Tuning a minibinder against a Nocardiopsis DUF2795 protein

The target is a DUF2795 domain-containing protein from Nocardiopsis: MGVKRGVDGLRQILDAMDFPADKDTIVERALAADGDEEMLSALRSMPPADFNEPNEVLRAVPLPESEPRSHTESARARERGQEG

The starting design is a 93-residue minibinder: SPEERKRRGLIKFYDFIGEQKEPIEDILKEIVKNARSLDELDRGVDELKRRVERLVKIAGEYYGVEDVDRNIEIWSDWLDRTSKRWYRRKLAQ

A model of the two together, with the target as the first chain:
Amino acid sequence: MGVKRGVDGLRQILDAMDFPADKDTIVERALAADGDEEMLSALRSMPPADFNEPNEVLRAVPLPESEPRSHTESARARERGQEG
Amino acid sequence: SPEERKRRGLIKFYDFIGEQKEPIEDILKEIVKNARSLDELDRGVDELKRRVERLVKIAGEYYGVEDVDRNIEIWSDWLDRTSKRWYRRKLAQ
Repeated sequence: MGVKRGVDGLRQILDAMDFPADKDTIVERALAADGDEEMLSALRSMPPADFNEPNEVLRAVPLPESEPRSHTESARARERGQEG
Repeated sequence: SPEERKRRGLIKFYDFIGEQKEPIEDILKEIVKNARSLDELDRGVDELKRRVERLVKIAGEYYGVEDVDRNIEIWSDWLDRTSKRWYRRKLAQ
């Protein structure tokens, strides 16, 4: 069964969508694409909003990332002066 | 397993928050409907944001969700933006 899960699965669903899209449309597409229960419940927990592009949804959904932040943080530790 | 218990708690937490959508929207609609100034709107919205924050934190504790700050931020930002948009739309009519 090709159940979609996590941030990576959600990105795949969102990349196949037309934007702007509202929350209800995003939930419907995630359900149709076999999004798992955690993904669907997380999307449902968002406020009722319109989203202009996929990253807006990804920033508004409380799904855990598939990769550990410690790998990114190690690279970011070397890049801290990049922001500062 | 501990991982499955945590996932079930998270799903229950999300479902609970999703069930609060309509009550929160109804309260926001009343705040916007009754506001006669931006100051009155802002005070009402600020109170609603605090209620939502408390609700989310209590639910997180109940369902064992460690970090609910993102949920709070998302809802707080939505309340701020949507209240202003609805209020401006009201004034334009």

All structures here are computed rather than measured, so read every effect on binding as a prediction.

The first mutant carries I11K and I74Y. The binder's Ile11, in helix 1, rests against the target's Glu37 and Glu38, while Ile74, in helix 3, meets target Pro47 and Ala60. The pair is expected to hurt, and the starting design remains the running best. No reliable bound arrangement emerges, leaving the cause open.

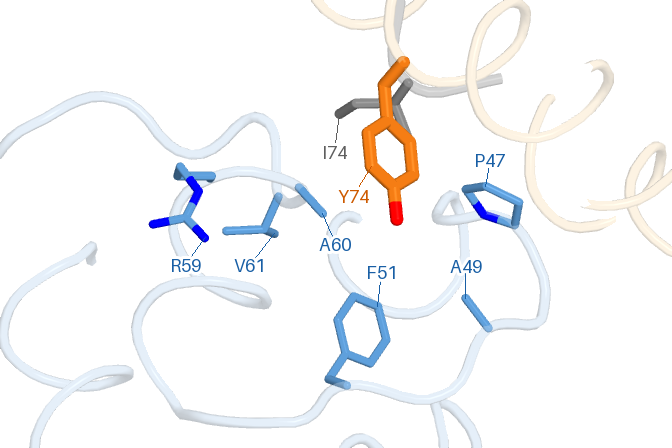
I74Y overlaid on the earlier pose, with the old side chain in gray, the new one in orange and target residues, including Pro47 and Ala60, in blue. Only one of the repeated predictions is pictured each time, with dashes for its possible hydrogen bonds; the description keeps to bonds found in a majority of the models.

E25K reverses the charge of a helix 1 residue that only grazes the target's Pro48. It comes out ahead in the prediction and becomes the running best. Lys25 makes just as little contact, though binder Ile74 now reaches target Pro62. A positive charge may suit this acidic target, but no new salt bridge supports that idea.

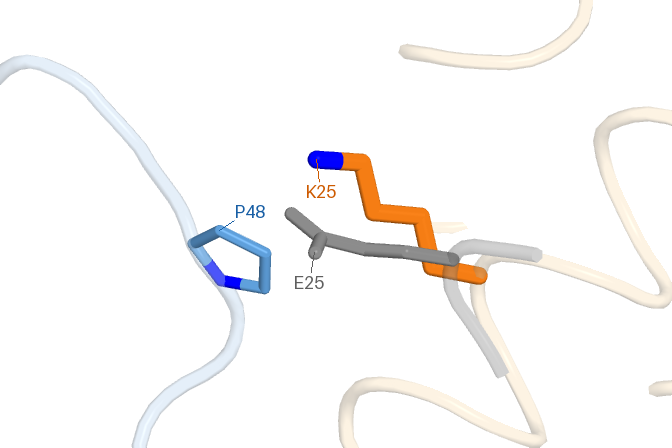
E25K beside the target's Pro48.

I11H and I74W put rings in place of the isoleucines that touch the target's Glu37 and Glu38 and its Pro47, Ala60 and Pro62, respectively. The result is a large predicted loss, and both are dropped. The binder cannot be placed with confidence. These sites may be particular about shape, although neither mutation is tested alone.

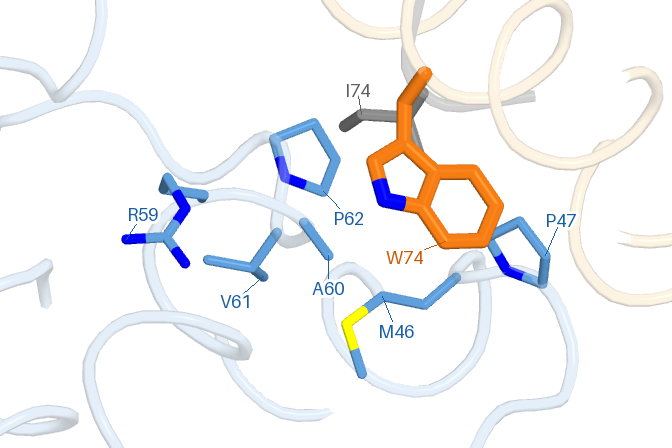
I74W overlaid on the earlier pose, near target residues including Pro47, Ala60 and Pro62.

L10Y enlarges a helix 1 leucine lying against target Glu38, while I74V trims the isoleucine on the target's prolines. This mutant comes out behind in the prediction and is set aside, with no dependable pose to inspect. Smaller and larger residues at binder position 74 have now both accompanied losses, hinting that isoleucine fits well, but their partner mutations could be responsible.

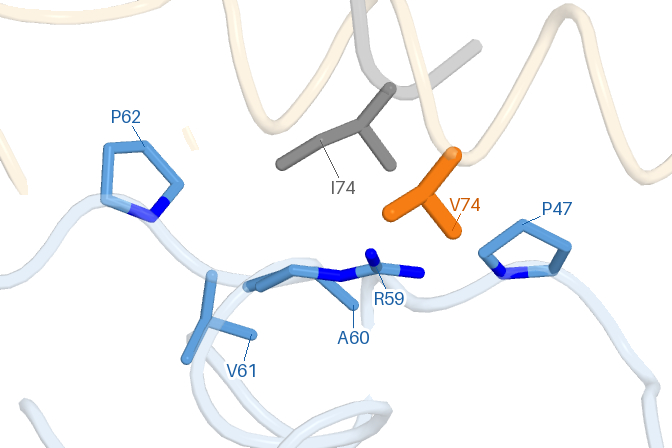
I74V among the target's Pro47, Arg59, Ala60, Val61 and Pro62.

Next come Y14A and E73N. Tyr14, in helix 1, covers the target's Ser41, Ala42, Ser45 and Pro62 and hydrogen-bonds to that proline's backbone; Glu73, in helix 3, has no lasting contact. The modelled interface deteriorates, so neither is kept. Ala14 reaches only Ser41, and binder Arg70 and Asn71 leave Pro62 as Leu10 picks it up. Losing the tyrosine's broad ring and hydroxyl is the likelier cause, though it is not isolated.

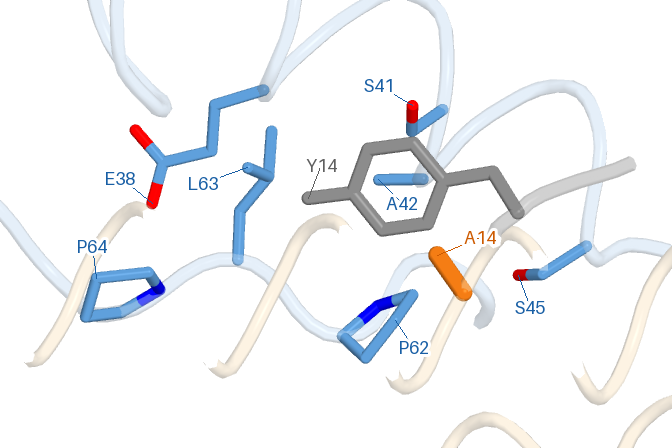
Y14A facing target residues including Ser41, Ala42, Ser45 and Pro62.

R7A removes a helix 1 arginine that forms a salt bridge with target Glu38, and N71H replaces a helix 3 asparagine touching target Pro62. Together they are expected to reduce affinity sharply and are discarded. Giving up the charge pair plausibly matters, but there is no trustworthy pose to check.

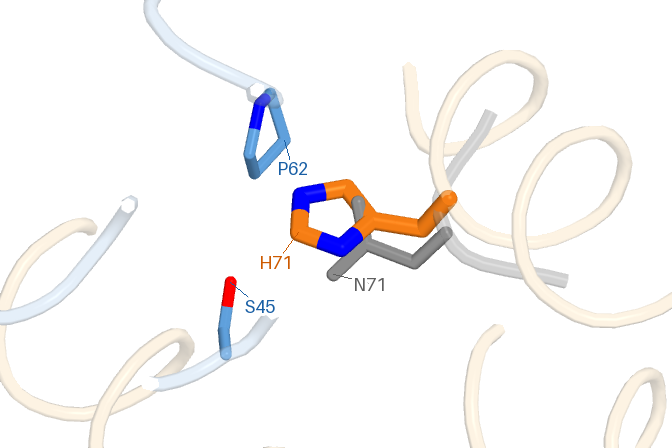
N71H with the target's Ser45 and Pro62.

G18L adds a side chain where helix 1 just brushes the target's Arg44 and Ser45, and N71T puts a branched residue at the contact with target Pro62. The predicted loss is large, and the running best stands. No clear binding mode appears. Leucine might crowd a spot where glycine leaves room, or threonine might fit poorly.

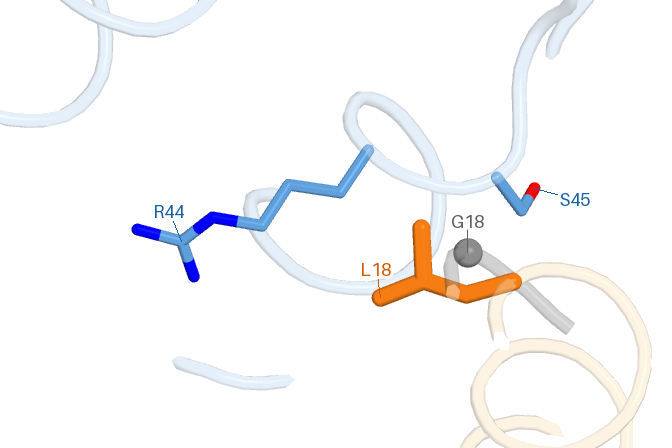
G18L opposite the target's Arg44 and Ser45.

Another mutant combines I11L, reshaping the side chain against target Glu37 and Glu38, with N71H, beside target Pro62. It falls far behind in the prediction and is dropped, again without a convincing pose. Its recurrence in large losses makes His71 a suspect, though an unproven one.

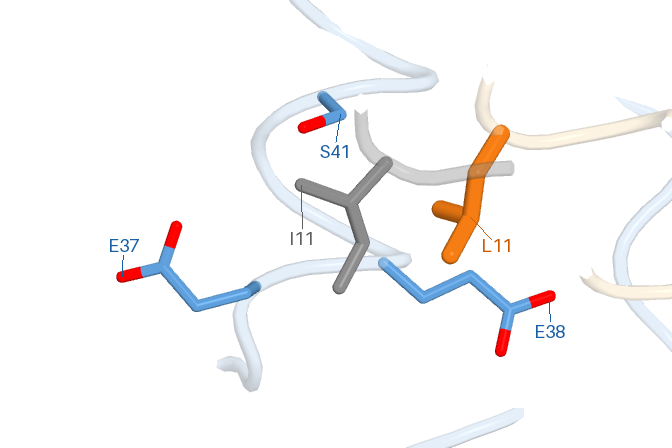
I11L near the target's Glu37, Glu38 and Ser41.

S37N changes a binder loop residue with no stable target contact, while N71Q lengthens the amide side chain on target Pro62. The pair is expected to enhance affinity, and both join E25K in the running best. Gln71 keeps Pro62 and adds a hydrogen bond to target Ser45, although binder Trp75 loses its bond to that serine's backbone. Asn37 stays unengaged, so glutamine's extra reach is a reasonable but unconfirmed explanation.

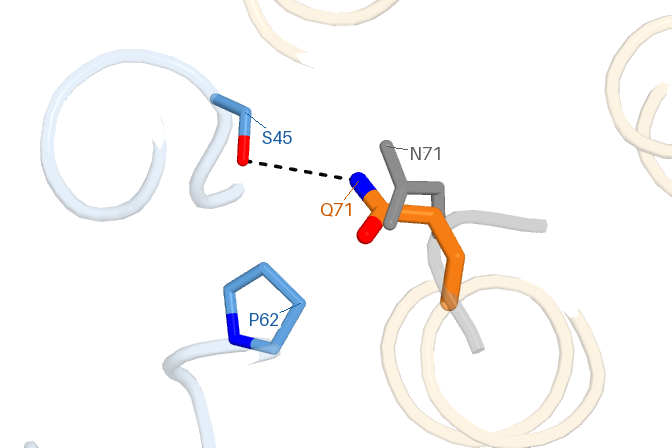
N71Q alongside the target's Ser45 and Pro62.

K21W replaces a helix 1 lysine that touches target Pro48 and sits near the like charge of target Lys23. With it, W75F shrinks the helix 3 ring on target Pro47. Predicted binding is about unchanged, and neither is adopted. Trp21 lies along target Met46, Pro47 and Pro48 and bonds to the Ser45 and Met46 backbone. However, Phe75 loses steady contact and binder Trp78 gives up its bond to Pro48, so gains and losses may cancel.

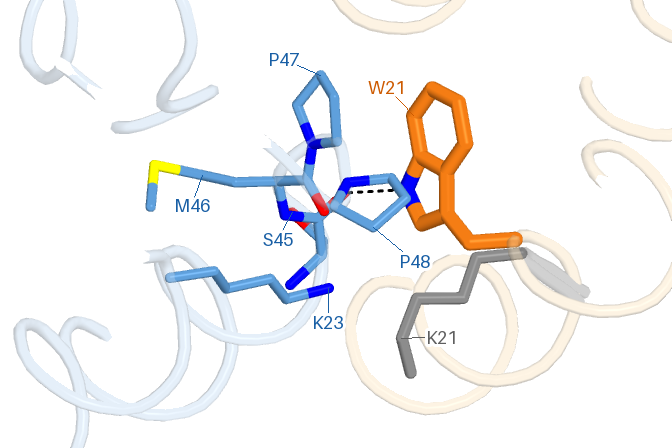
K21W with the target's Lys23 and Ser45 through Pro48.

I11L and W75Y make conservative swaps at the contacts with the target's Glu37 and Glu38 and its Pro47, respectively. They are expected to hurt badly and are not carried forward. The pose is too uncertain for contacts to explain why.

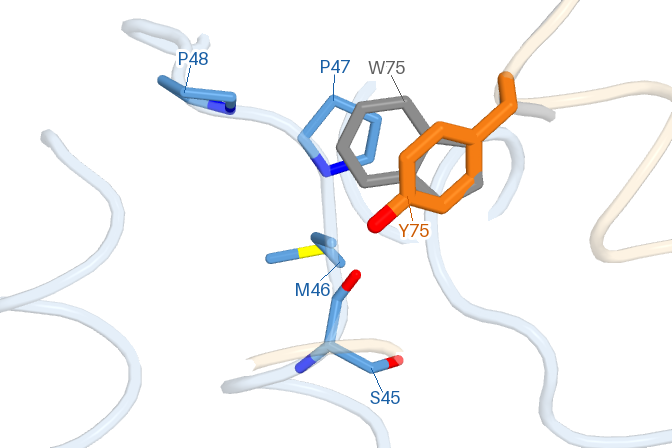
W75Y overlaid on the earlier pose, beside the target's Ser45 through Pro48.

K21S removes the binder's positive charge near target Lys23 and Pro48, and D67M alters a loop residue without a steady partner. This brings a large predicted gain, and both enter the running best. Ser21 hydrogen-bonds to Lys23 and still touches Pro48, while Met67 makes no lasting contact. Binder Asp15 gains a salt bridge to target Arg44 and Gln71 a bond to the Ser45 backbone, though binder Arg70 and Trp78 lose backbone bonds. Trading repulsion for a hydrogen bond probably helps, but D67M may contribute.

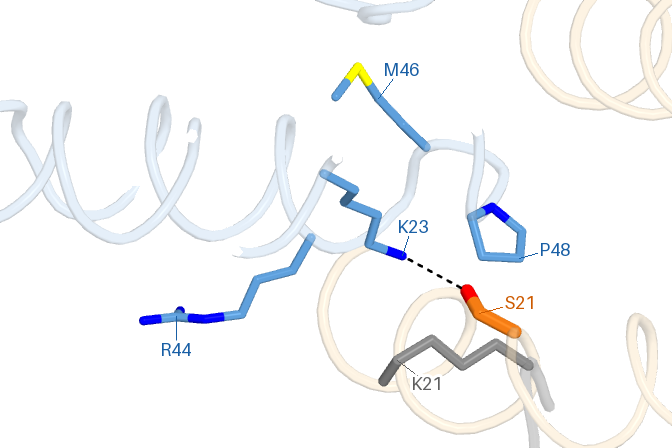
K21S with the target's Lys23, Arg44, Met46 and Pro48.

R81S shortens a helix 3 residue that has no regular contact with the target. The prediction hardly moves, and Arg81 stays. Serine is equally uninvolved, suggesting that this position matters little to the interface.

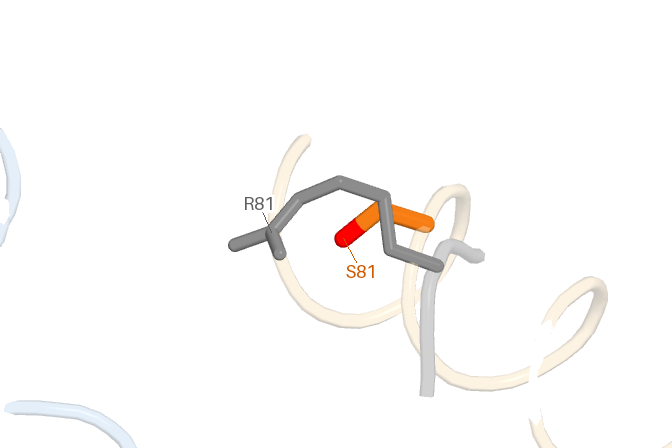
R81S, with no target residue near enough to draw.

R7Y and Q71Y introduce tyrosines where Arg7 pairs with the target's Asp36 and Glu38, and where Gln71 bonds to target Ser45 and touches Pro62. The modelled interface deteriorates greatly, and the mutant is rejected. Tyr7 merely leans on Glu38 and Tyr71 on Pro62. Packing alone seems a poor substitute for the lost polar interactions.

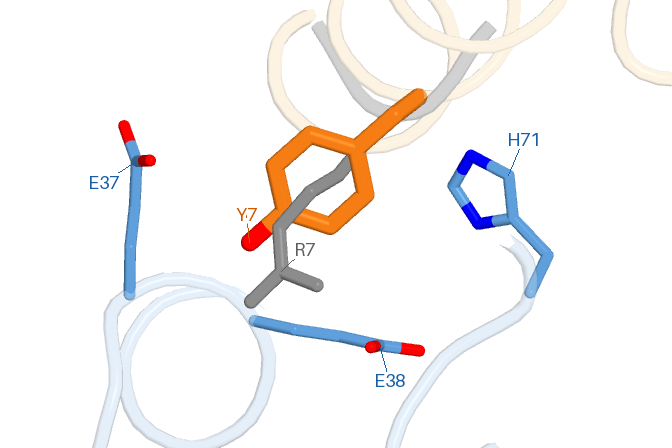
R7Y, with the old binder overlaid on the new pose, near the target's Glu37, Glu38 and His71.

Q71Y alone replaces the same glutamine at target Ser45 and Pro62. It too comes out far behind in the prediction, so Gln71 stays. The tyrosine keeps Pro62 but makes no hydrogen bond to Ser45, and the salt bridge from binder Asp15 to target Arg44 disappears. This mutation suffices for a large loss, probably because a rigid ring cannot reproduce the amide's bonding geometry. The separate cost of R7Y remains unknown.

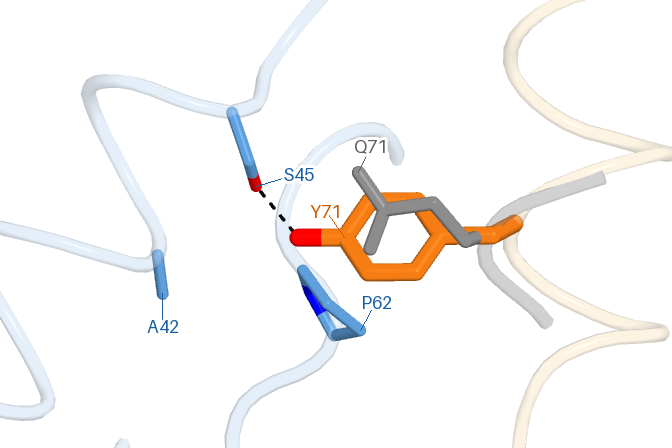
Q71Y beside the target's Ala42, Ser45 and Pro62.

I11L and W75Y return on the updated running best, where Ile11 still meets target Glu37 and Glu38, and Trp75 covers target Met46 through Pro48 and bonds to the Ser45 backbone. This time predicted affinity is roughly level, and the pair is not kept. Leu11 retains both glutamates and Tyr75 bonds to the Ser45 and Met46 backbone, although binder Arg7 loses its bridge to Glu38. The addition of K21S and D67M seems to have made the design more tolerant.

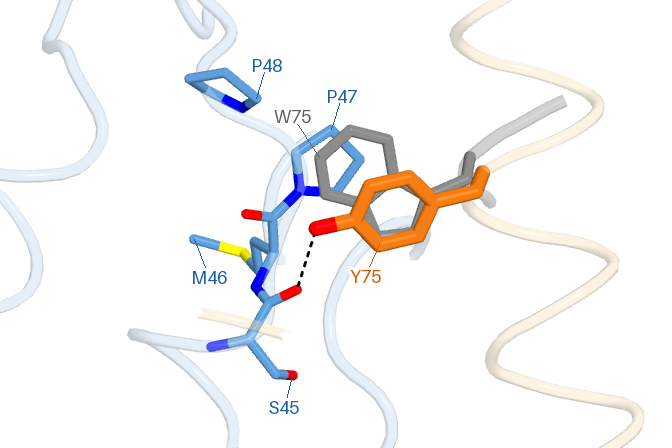
W75Y against the target's Ser45, Met46, Pro47 and Pro48.

I17V trims a helix 1 side chain resting on target Ser45. It is expected to make little difference, and Ile17 remains. Valine holds the same contact, so the extra carbon appears dispensable.

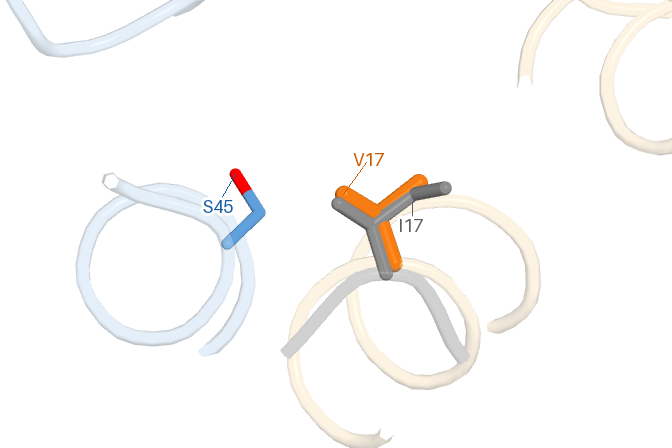
I17V next to the target's Ser45.

E73R flips a helix 3 charge that lacks a steady target partner. The prediction is close to a tie, leaving the running best unchanged. Arg73 finds no partner either. Elsewhere, a new salt bridge from binder Arg8 to target Glu37 may offset the loss of the one from Asp15 to target Arg44.

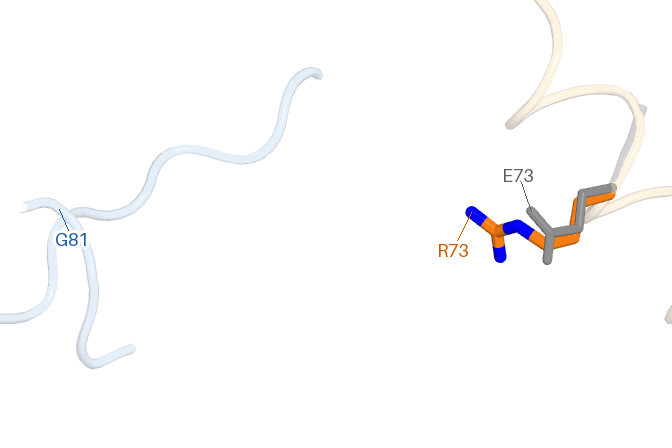
E73R with the target's Gly81.

The best design overall carries K21S, E25K, S37N, D67M and N71Q, and comes out far ahead of the start with a confidently predicted interface: SPEERKRRGLIKFYDFIGEQSEPIKDILKEIVKNARNLDELDRGVDELKRRVERLVKIAGEYYGVEMVDRQIEIWSDWLDRTSKRWYRRKLAQ

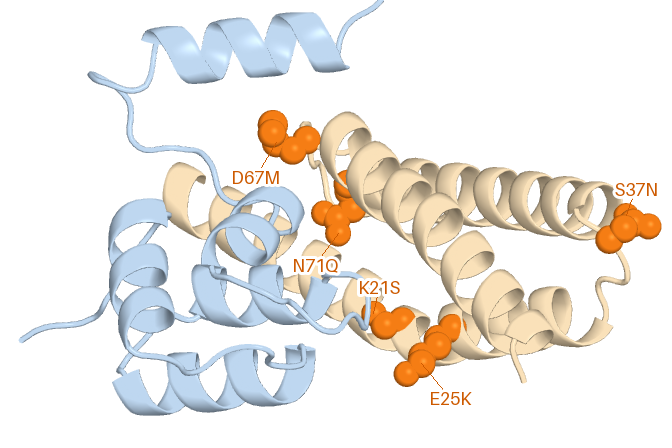
The final complex, with the target in pale blue, the binder in pale orange and side chains that differ from the start as orange spheres.

The predictions favor a binder that covers the target's prolines with nonpolar surface and supplies hydrogen bonds around its Ser45. On the binder, that means tyrosine at 14 against Pro62, isoleucine at 74 across Pro47, Ala60 and Pro62, and aromatic rings at 75 and 78 along Pro47 and Pro48. At 71, glutamine is the favored residue among those tried, apparently combining the reach and polarity to bond with Ser45.

Around that core, the models favor complementary charge. Binder Arg7 faces target Asp36 and Glu38, with aliphatic residues at 10 and 11 packing nearby, and binder Asp15 faces target Arg44. Lysine is preferred to glutamate at 25, and a small, neutral, polar residue at 21 appears to suit target Lys23. Binder positions 17, 73 and 81 tolerate the single changes tried.

The clearest thing to avoid is tyrosine at binder position 71. Paired mutations also argue, less firmly, against stripping Tyr14 or Arg7, replacing Ile74, adding bulk at Gly18, or leaving a positive charge beside the target's Lys23. Even conservative swaps need rechecking as a design changes, since the same pair can be a large predicted loss in one background and neutral in another.